A binder for this site had to cover the aromatic, leucine and proline side chains of two loops and their flanks, while also accommodating nearby lysines, a threonine and a histidine. Nonpolar groups gain from being shielded from water, whereas polar ones need a partner once buried. The target was a COQ10 START domain-containing coenzyme Q-binding protein from rosids.

Target sequence: MRGDDLSYDGTYRFNFEGEDGIFIEIKKLGTNSRRIRSKIAVNASLDTIWNILTDYEKLADFIPGLAVSKLIDKKDKFARLYQIGQQNLPFGLKFNAKAILDCFEKDIEAFASGKKRDIEFKMAEGDFQFFEGKWSIEQVDKPRPEDGDFSLAQEFETTLSYFVDVKPKLWLPVHLVEGRLCKGIRTNLSCIREEAQKVIHNTLNTQ

The starting design was a three-helix minibinder of 70 residues: MTKSEEAQEIFEEIKREYRELKAAGDEDERRELLLSYILFLRAAYSKASKSEVDFREKALKVIRDLESLL

All structures and effects on binding described here were computed, not measured in a laboratory. Each variant introduced mutations into the working design, meaning the best binder so far, and was compared with it.

## Variant 1: E6W

E6, on binder helix 1, lay against target F91. Predicted binding after E6W was worse than that of the working design. The tryptophan rested on target P90 instead, suggesting that its bulky ring did not fit where the slimmer glutamate had.

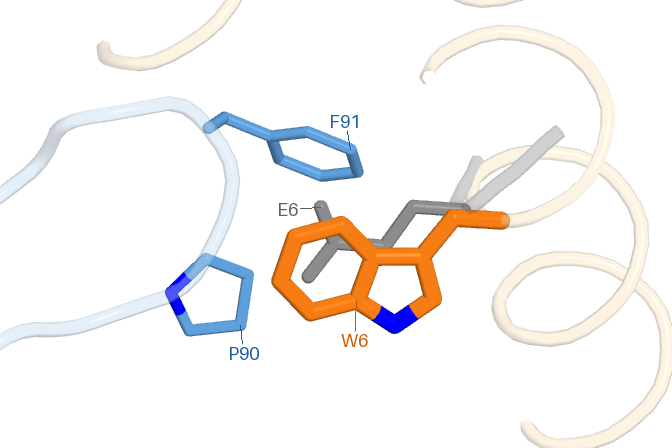
E6W is shown near target P90 and F91, with the old side chain gray, the new one orange and target residues blue. Only one of the repeated predictions is pictured each time, with dashes for its possible hydrogen bonds; the discussion ignores those that don't recur across predictions.

## Variant 2: G25M+Y37N+A44L

G25 sat in a binder loop without a steady target contact. On helix 2, Y37 touched target P173 and L176, and A44 touched target F91. With these mutations, the target was expected to be held far more weakly. No reliable binding arrangement emerged. Leucine may have crowded target F91, or the loop may have needed glycine's flexibility, but the effects could not be separated.

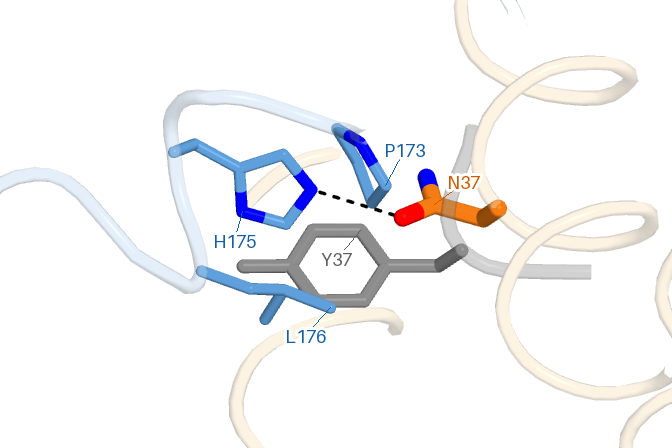
Y37N is shown with target P173, H175 and L176.

## Variant 3: E17D+L21I+E32N

Binder E17 and E32 formed salt bridges with target K28 and K167, respectively, while binder L21 grazed target T31. The combination was predicted to be detrimental to binding. D17 lay against target H175, I21 met target T31, and N32 only brushed target L170. Losing both salt bridges plausibly outweighed the gains, which included a new bridge from binder E6 to target R180.

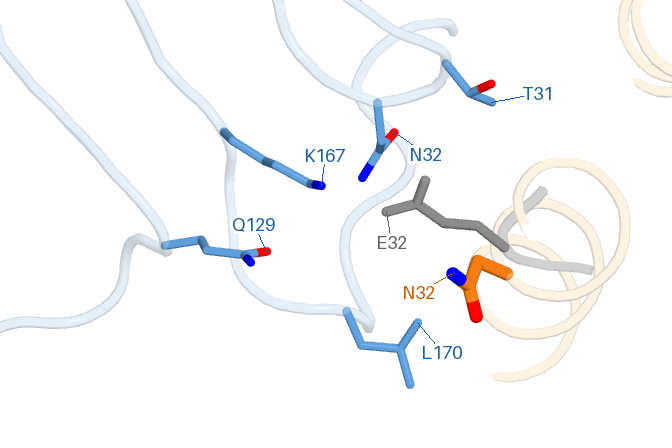
E32N is shown with target T31, N32, Q129, K167 and L170.

## Variant 4: E6Q

This mutation removed the charge of binder E6, beside target F91, while preserving its size. Neither the variant nor the working design was the better predicted binder, so E6 stayed. Glutamine made the same contact, which apparently did not depend on charge.

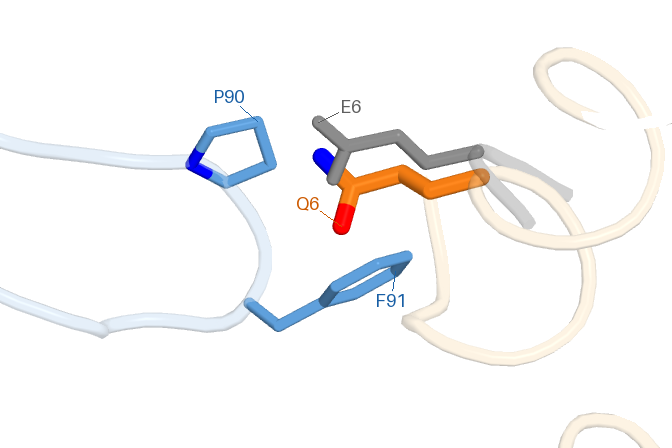
E6Q is shown beside target P90 and F91.

## Variant 5: E32D+L39F+F40H

On binder helix 2, E32 paired with target K167, L39 touched target L170 and W171, and F40 nestled among target L89, P90, F91, L93, L172, P173 and L176. Per the model, these mutations probably lowered affinity. D32 and F39 had no steady contacts. H40 hydrogen-bonded to the backbone of target P90 but lost the L172, P173 and L176 side of the pocket. Reduced nonpolar burial and the missing salt bridge may both have contributed.

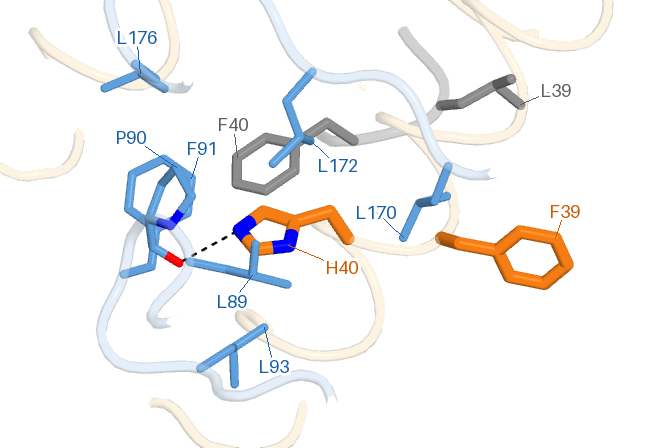
F40H and L39F are shown with target residues including F91, L93, L170 and L176.

## Variant 6: E13Y

E13, on binder helix 1, rested against target H175. With E13Y in place, predicted binding rose, and the variant became the working design. Tyrosine touched the same histidine, so the gain probably came from a better contact, with an aromatic ring offering a broader surface than glutamate.

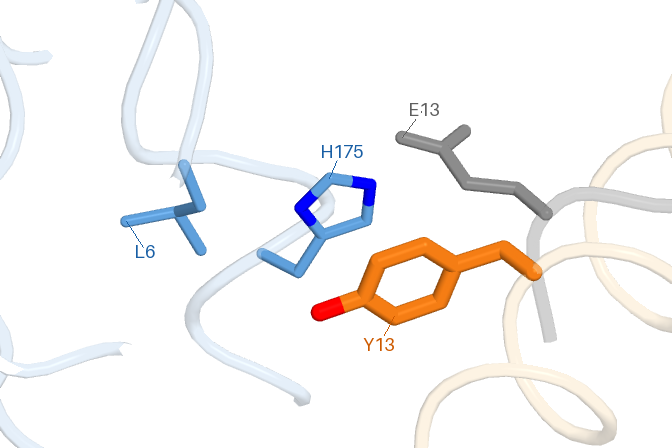
E13Y is shown with target L6 and H175.

## Variant 7: Y13Q+L39V+F40Y

Binder Y13 touched target H175, L39 lay on target L170 and W171, and F40 filled the nonpolar pocket, now also reaching target W171. Modelled binding after these mutations was far worse than that of the working design. Q13 hydrogen-bonded to target H175 and Y40 to the backbone of target P90, but V39 retained only target W171, and the bridge to target K28 disappeared. The new hydrogen bonds apparently could not repay the lost contacts and the cost of taking polar groups out of water.

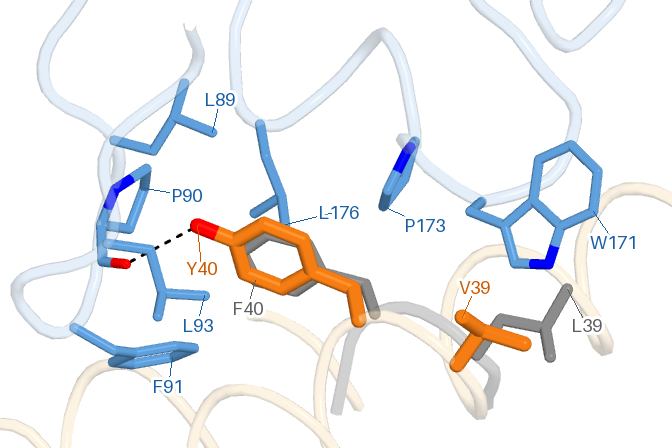
F40Y and L39V are shown with target residues including P90, F91 and W171.

## Variant 8: I14V+K15M+E57R

I14 and K15 on binder helix 1, and E57 on helix 3, made no lasting target contact. With these mutations, the target was expected to be held more tightly, and all three were carried forward. The new residues made no steady contact either, so the contacts did not explain the gain. An effect on the binder's own packing or charge was possible.

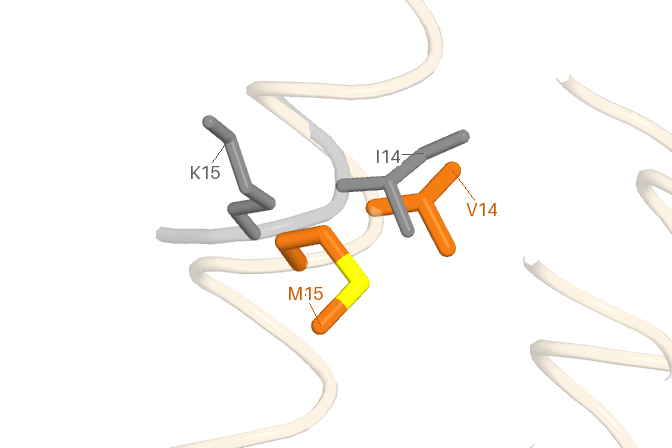
I14V and K15M are shown, with no target residue close enough to be drawn.

## Variant 9: Y37F+F40I

Binder Y37 leaned on target P173 and L176, next to the pocket holding binder F40. The pair of mutations was predicted to be strongly detrimental. The binder shifted: F37 met target W171, L172 and P173, while I40 reached only target F91. Hydrogen bonds to target T31 and the bridge to target K167 were lost. The shorter, branched isoleucine probably could not fill the pocket, although it was not tested alone.

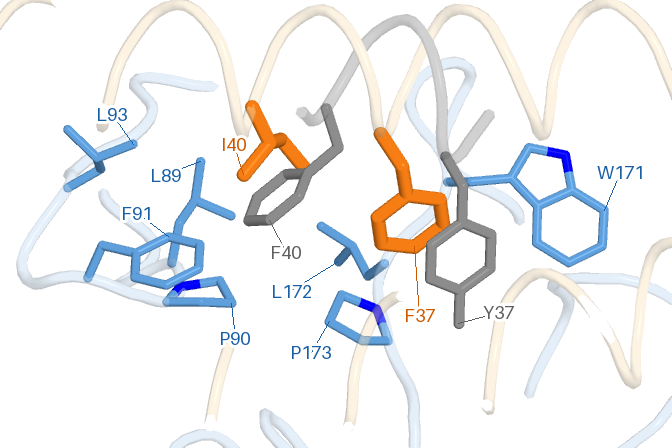
F40I and Y37F are shown with target residues including F91, W171, L172 and P173.

## Variant 10: Y13L+A43L

Binder Y13 lay against target H175, and A43, on helix 2, just reached target L93. Neither design emerged as the better predicted binder, so the working design was retained. L13 kept the histidine contact, L43 met target W171, and binder K3 and E6 hydrogen-bonded to the backbone of target F91. Both mutations may have been neutral, or their effects may have cancelled.

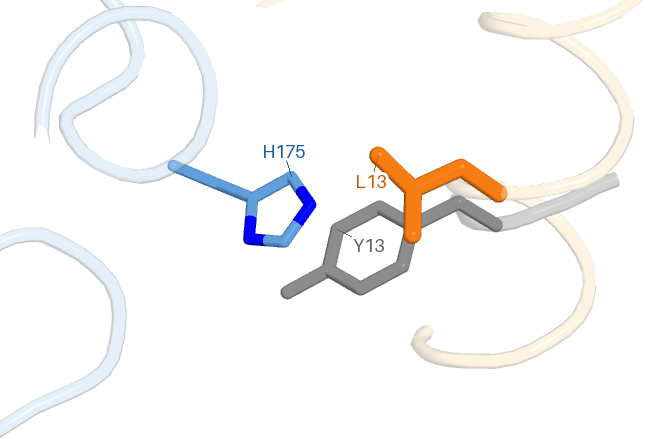
Y13L is shown beside target H175.

## Variant 11: E6L

Binder E6 still bordered target F91. Per the model, E6L probably did not alter affinity, and it was not kept. Leucine touched the same ring, suggesting that a more hydrophobic side chain had little to add here.

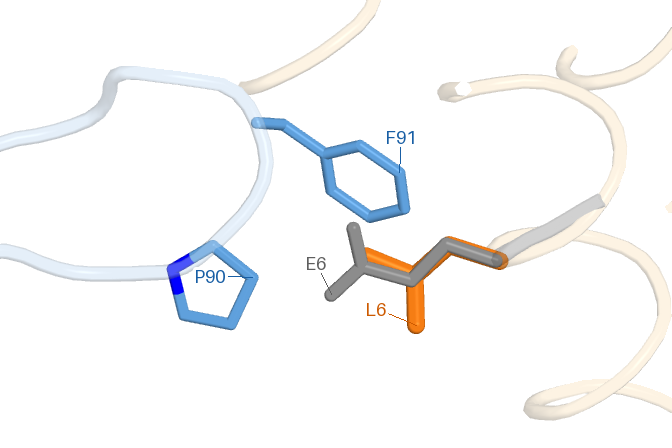
E6L is shown with target P90 and F91.

## Variant 12: L33K

L33, on binder helix 2, touched target T31. With L33K in place, computed binding stayed level, and leucine was retained. Lysine preserved the contact, presumably through its hydrocarbon stem. Elsewhere, a hydrogen bond from binder K3 to the backbone of target F91 may have offset lost links to target K28 and the T31 backbone.

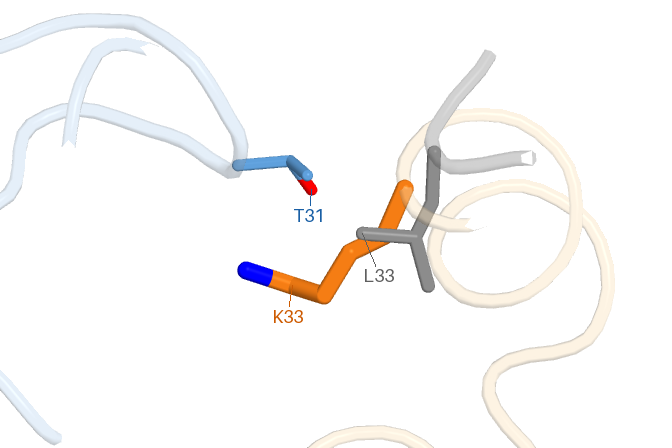
L33K is shown beside target T31.

## Variant 13: E17H+L39V+F40H

Binder E17 paired with target K28, L39 covered target L170 and W171, and F40 spanned the pocket. Predicted binding after these mutations was far worse than that of the working design. H17 scarcely reached target K28, V39 kept only target W171, and H40 only target F91, P173 and L176. Binder S36 also lost its hydrogen bond to the backbone of target L170. Weakening polar and nonpolar contacts together likely explained the drop.

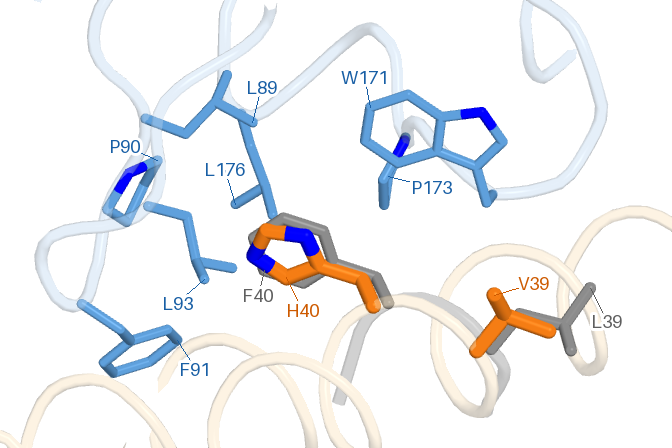
F40H and L39V are shown with target residues including F91, W171, P173 and L176.

## Variant 14: F55E

F55 reached from binder helix 3 to target F91. With F55E, the target was expected to be held far more weakly. Glutamate made no steady contact, and binder K47 lost target L93. Binder Y45 now touched target F91 but apparently could not make up for exchanging an aromatic ring for a charge beside this nonpolar patch.

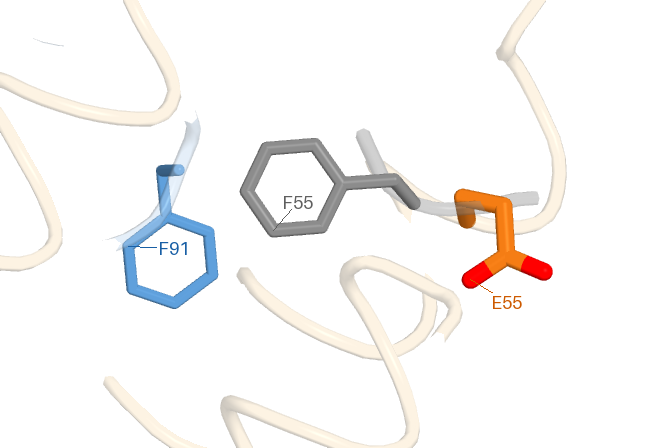
F55E is shown with target F91.

## Variant 15: K47I

K47, on binder helix 2, lay against target L93. K47I was predicted to be severely detrimental to binding. The binder could no longer be placed with confidence, leaving no contacts to interpret. Perhaps the position needed lysine's reach, flexibility or charge, all of which isoleucine lacks.

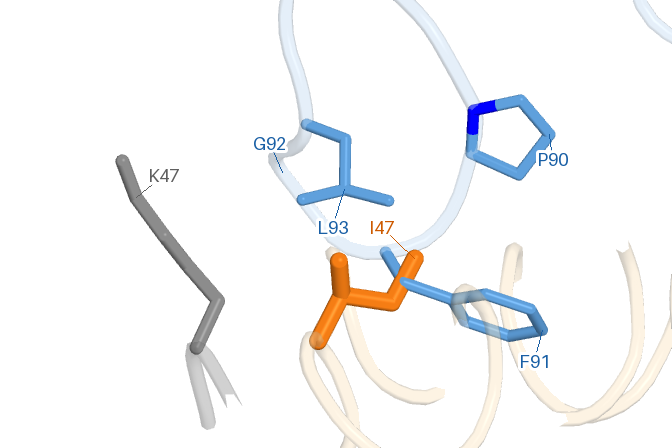
K47I is shown laid onto the earlier design's pose, with target P90, F91, G92 and L93.

## Variant 16: Y37N+A43L

Binder Y37 touched target P173 and L176, while A43 skimmed target L93. Of the two designs, the better predicted binder was the variant, which became the working design. N37 kept target P173 and hydrogen-bonded to target H175, L43 spanned target L93 and W171, and binder K3 hydrogen-bonded to the backbone of target F91. A partner for the histidine and fuller nonpolar coverage may both have helped. Each mutation had appeared in a combination that brought no gain, but neither was tested alone.

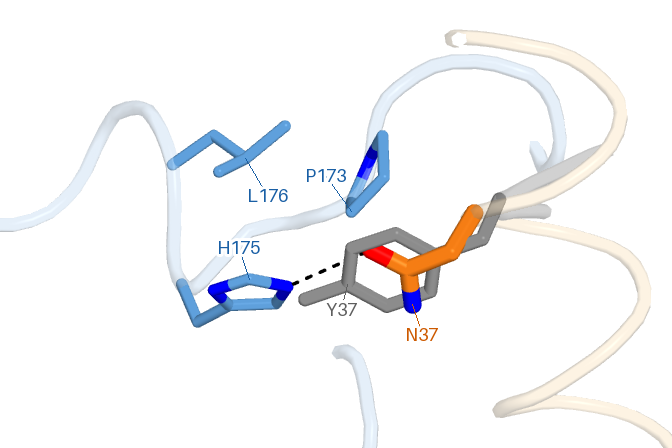
Y37N is shown beside target P173, H175 and L176.

## The final design and the target's preferences

Variant 16 was the best overall. It carried E13Y+I14V+K15M+Y37N+A43L+E57R and was predicted to bind far better than the starting design, with a confidently modelled interface.

Final sequence: MTKSEEAQEIFEYVMREYRELKAAGDEDERRELLLSNILFLRLAYSKASKSEVDFRRKALKVIRDLESLL

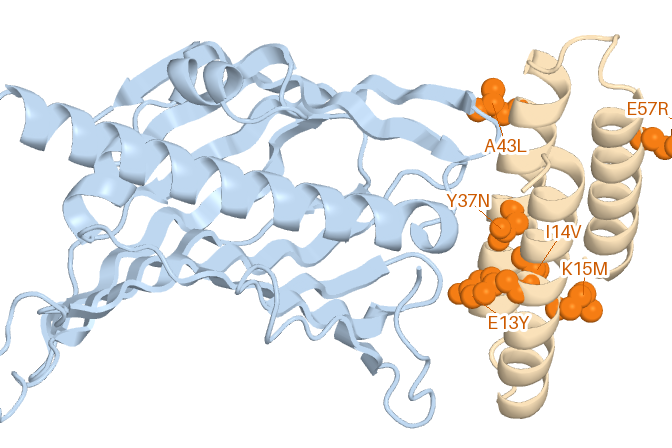
The final complex is shown with the target pale blue, the binder pale orange and side chains that differ from the start as orange spheres.

The predictions favored a nonpolar core built on binder F40, seated between the target's F91 and P173 loops. Around it, they favored leucines at binder positions 39 and 43 against target W171, phenylalanine at 55 against target F91, and lysine at 47 alongside target L93. Target H175 was best served by tyrosine at binder position 13, with asparagine at 37 as a hydrogen-bond partner. The best design also retained binder E17 and E32 opposite the target's lysines, and hydrogen bonds from binder E29 and S36 to target T31 and L170.

Binder position 6 tolerated glutamine or leucine, and position 33 tolerated lysine. The predictions disfavored tryptophan at 6 and, more strongly, glutamate at 55 or isoleucine at 47. They also disfavored every variant that replaced binder F40, L39 or the salt-bridging glutamates, although those mutations were only tried in combinations.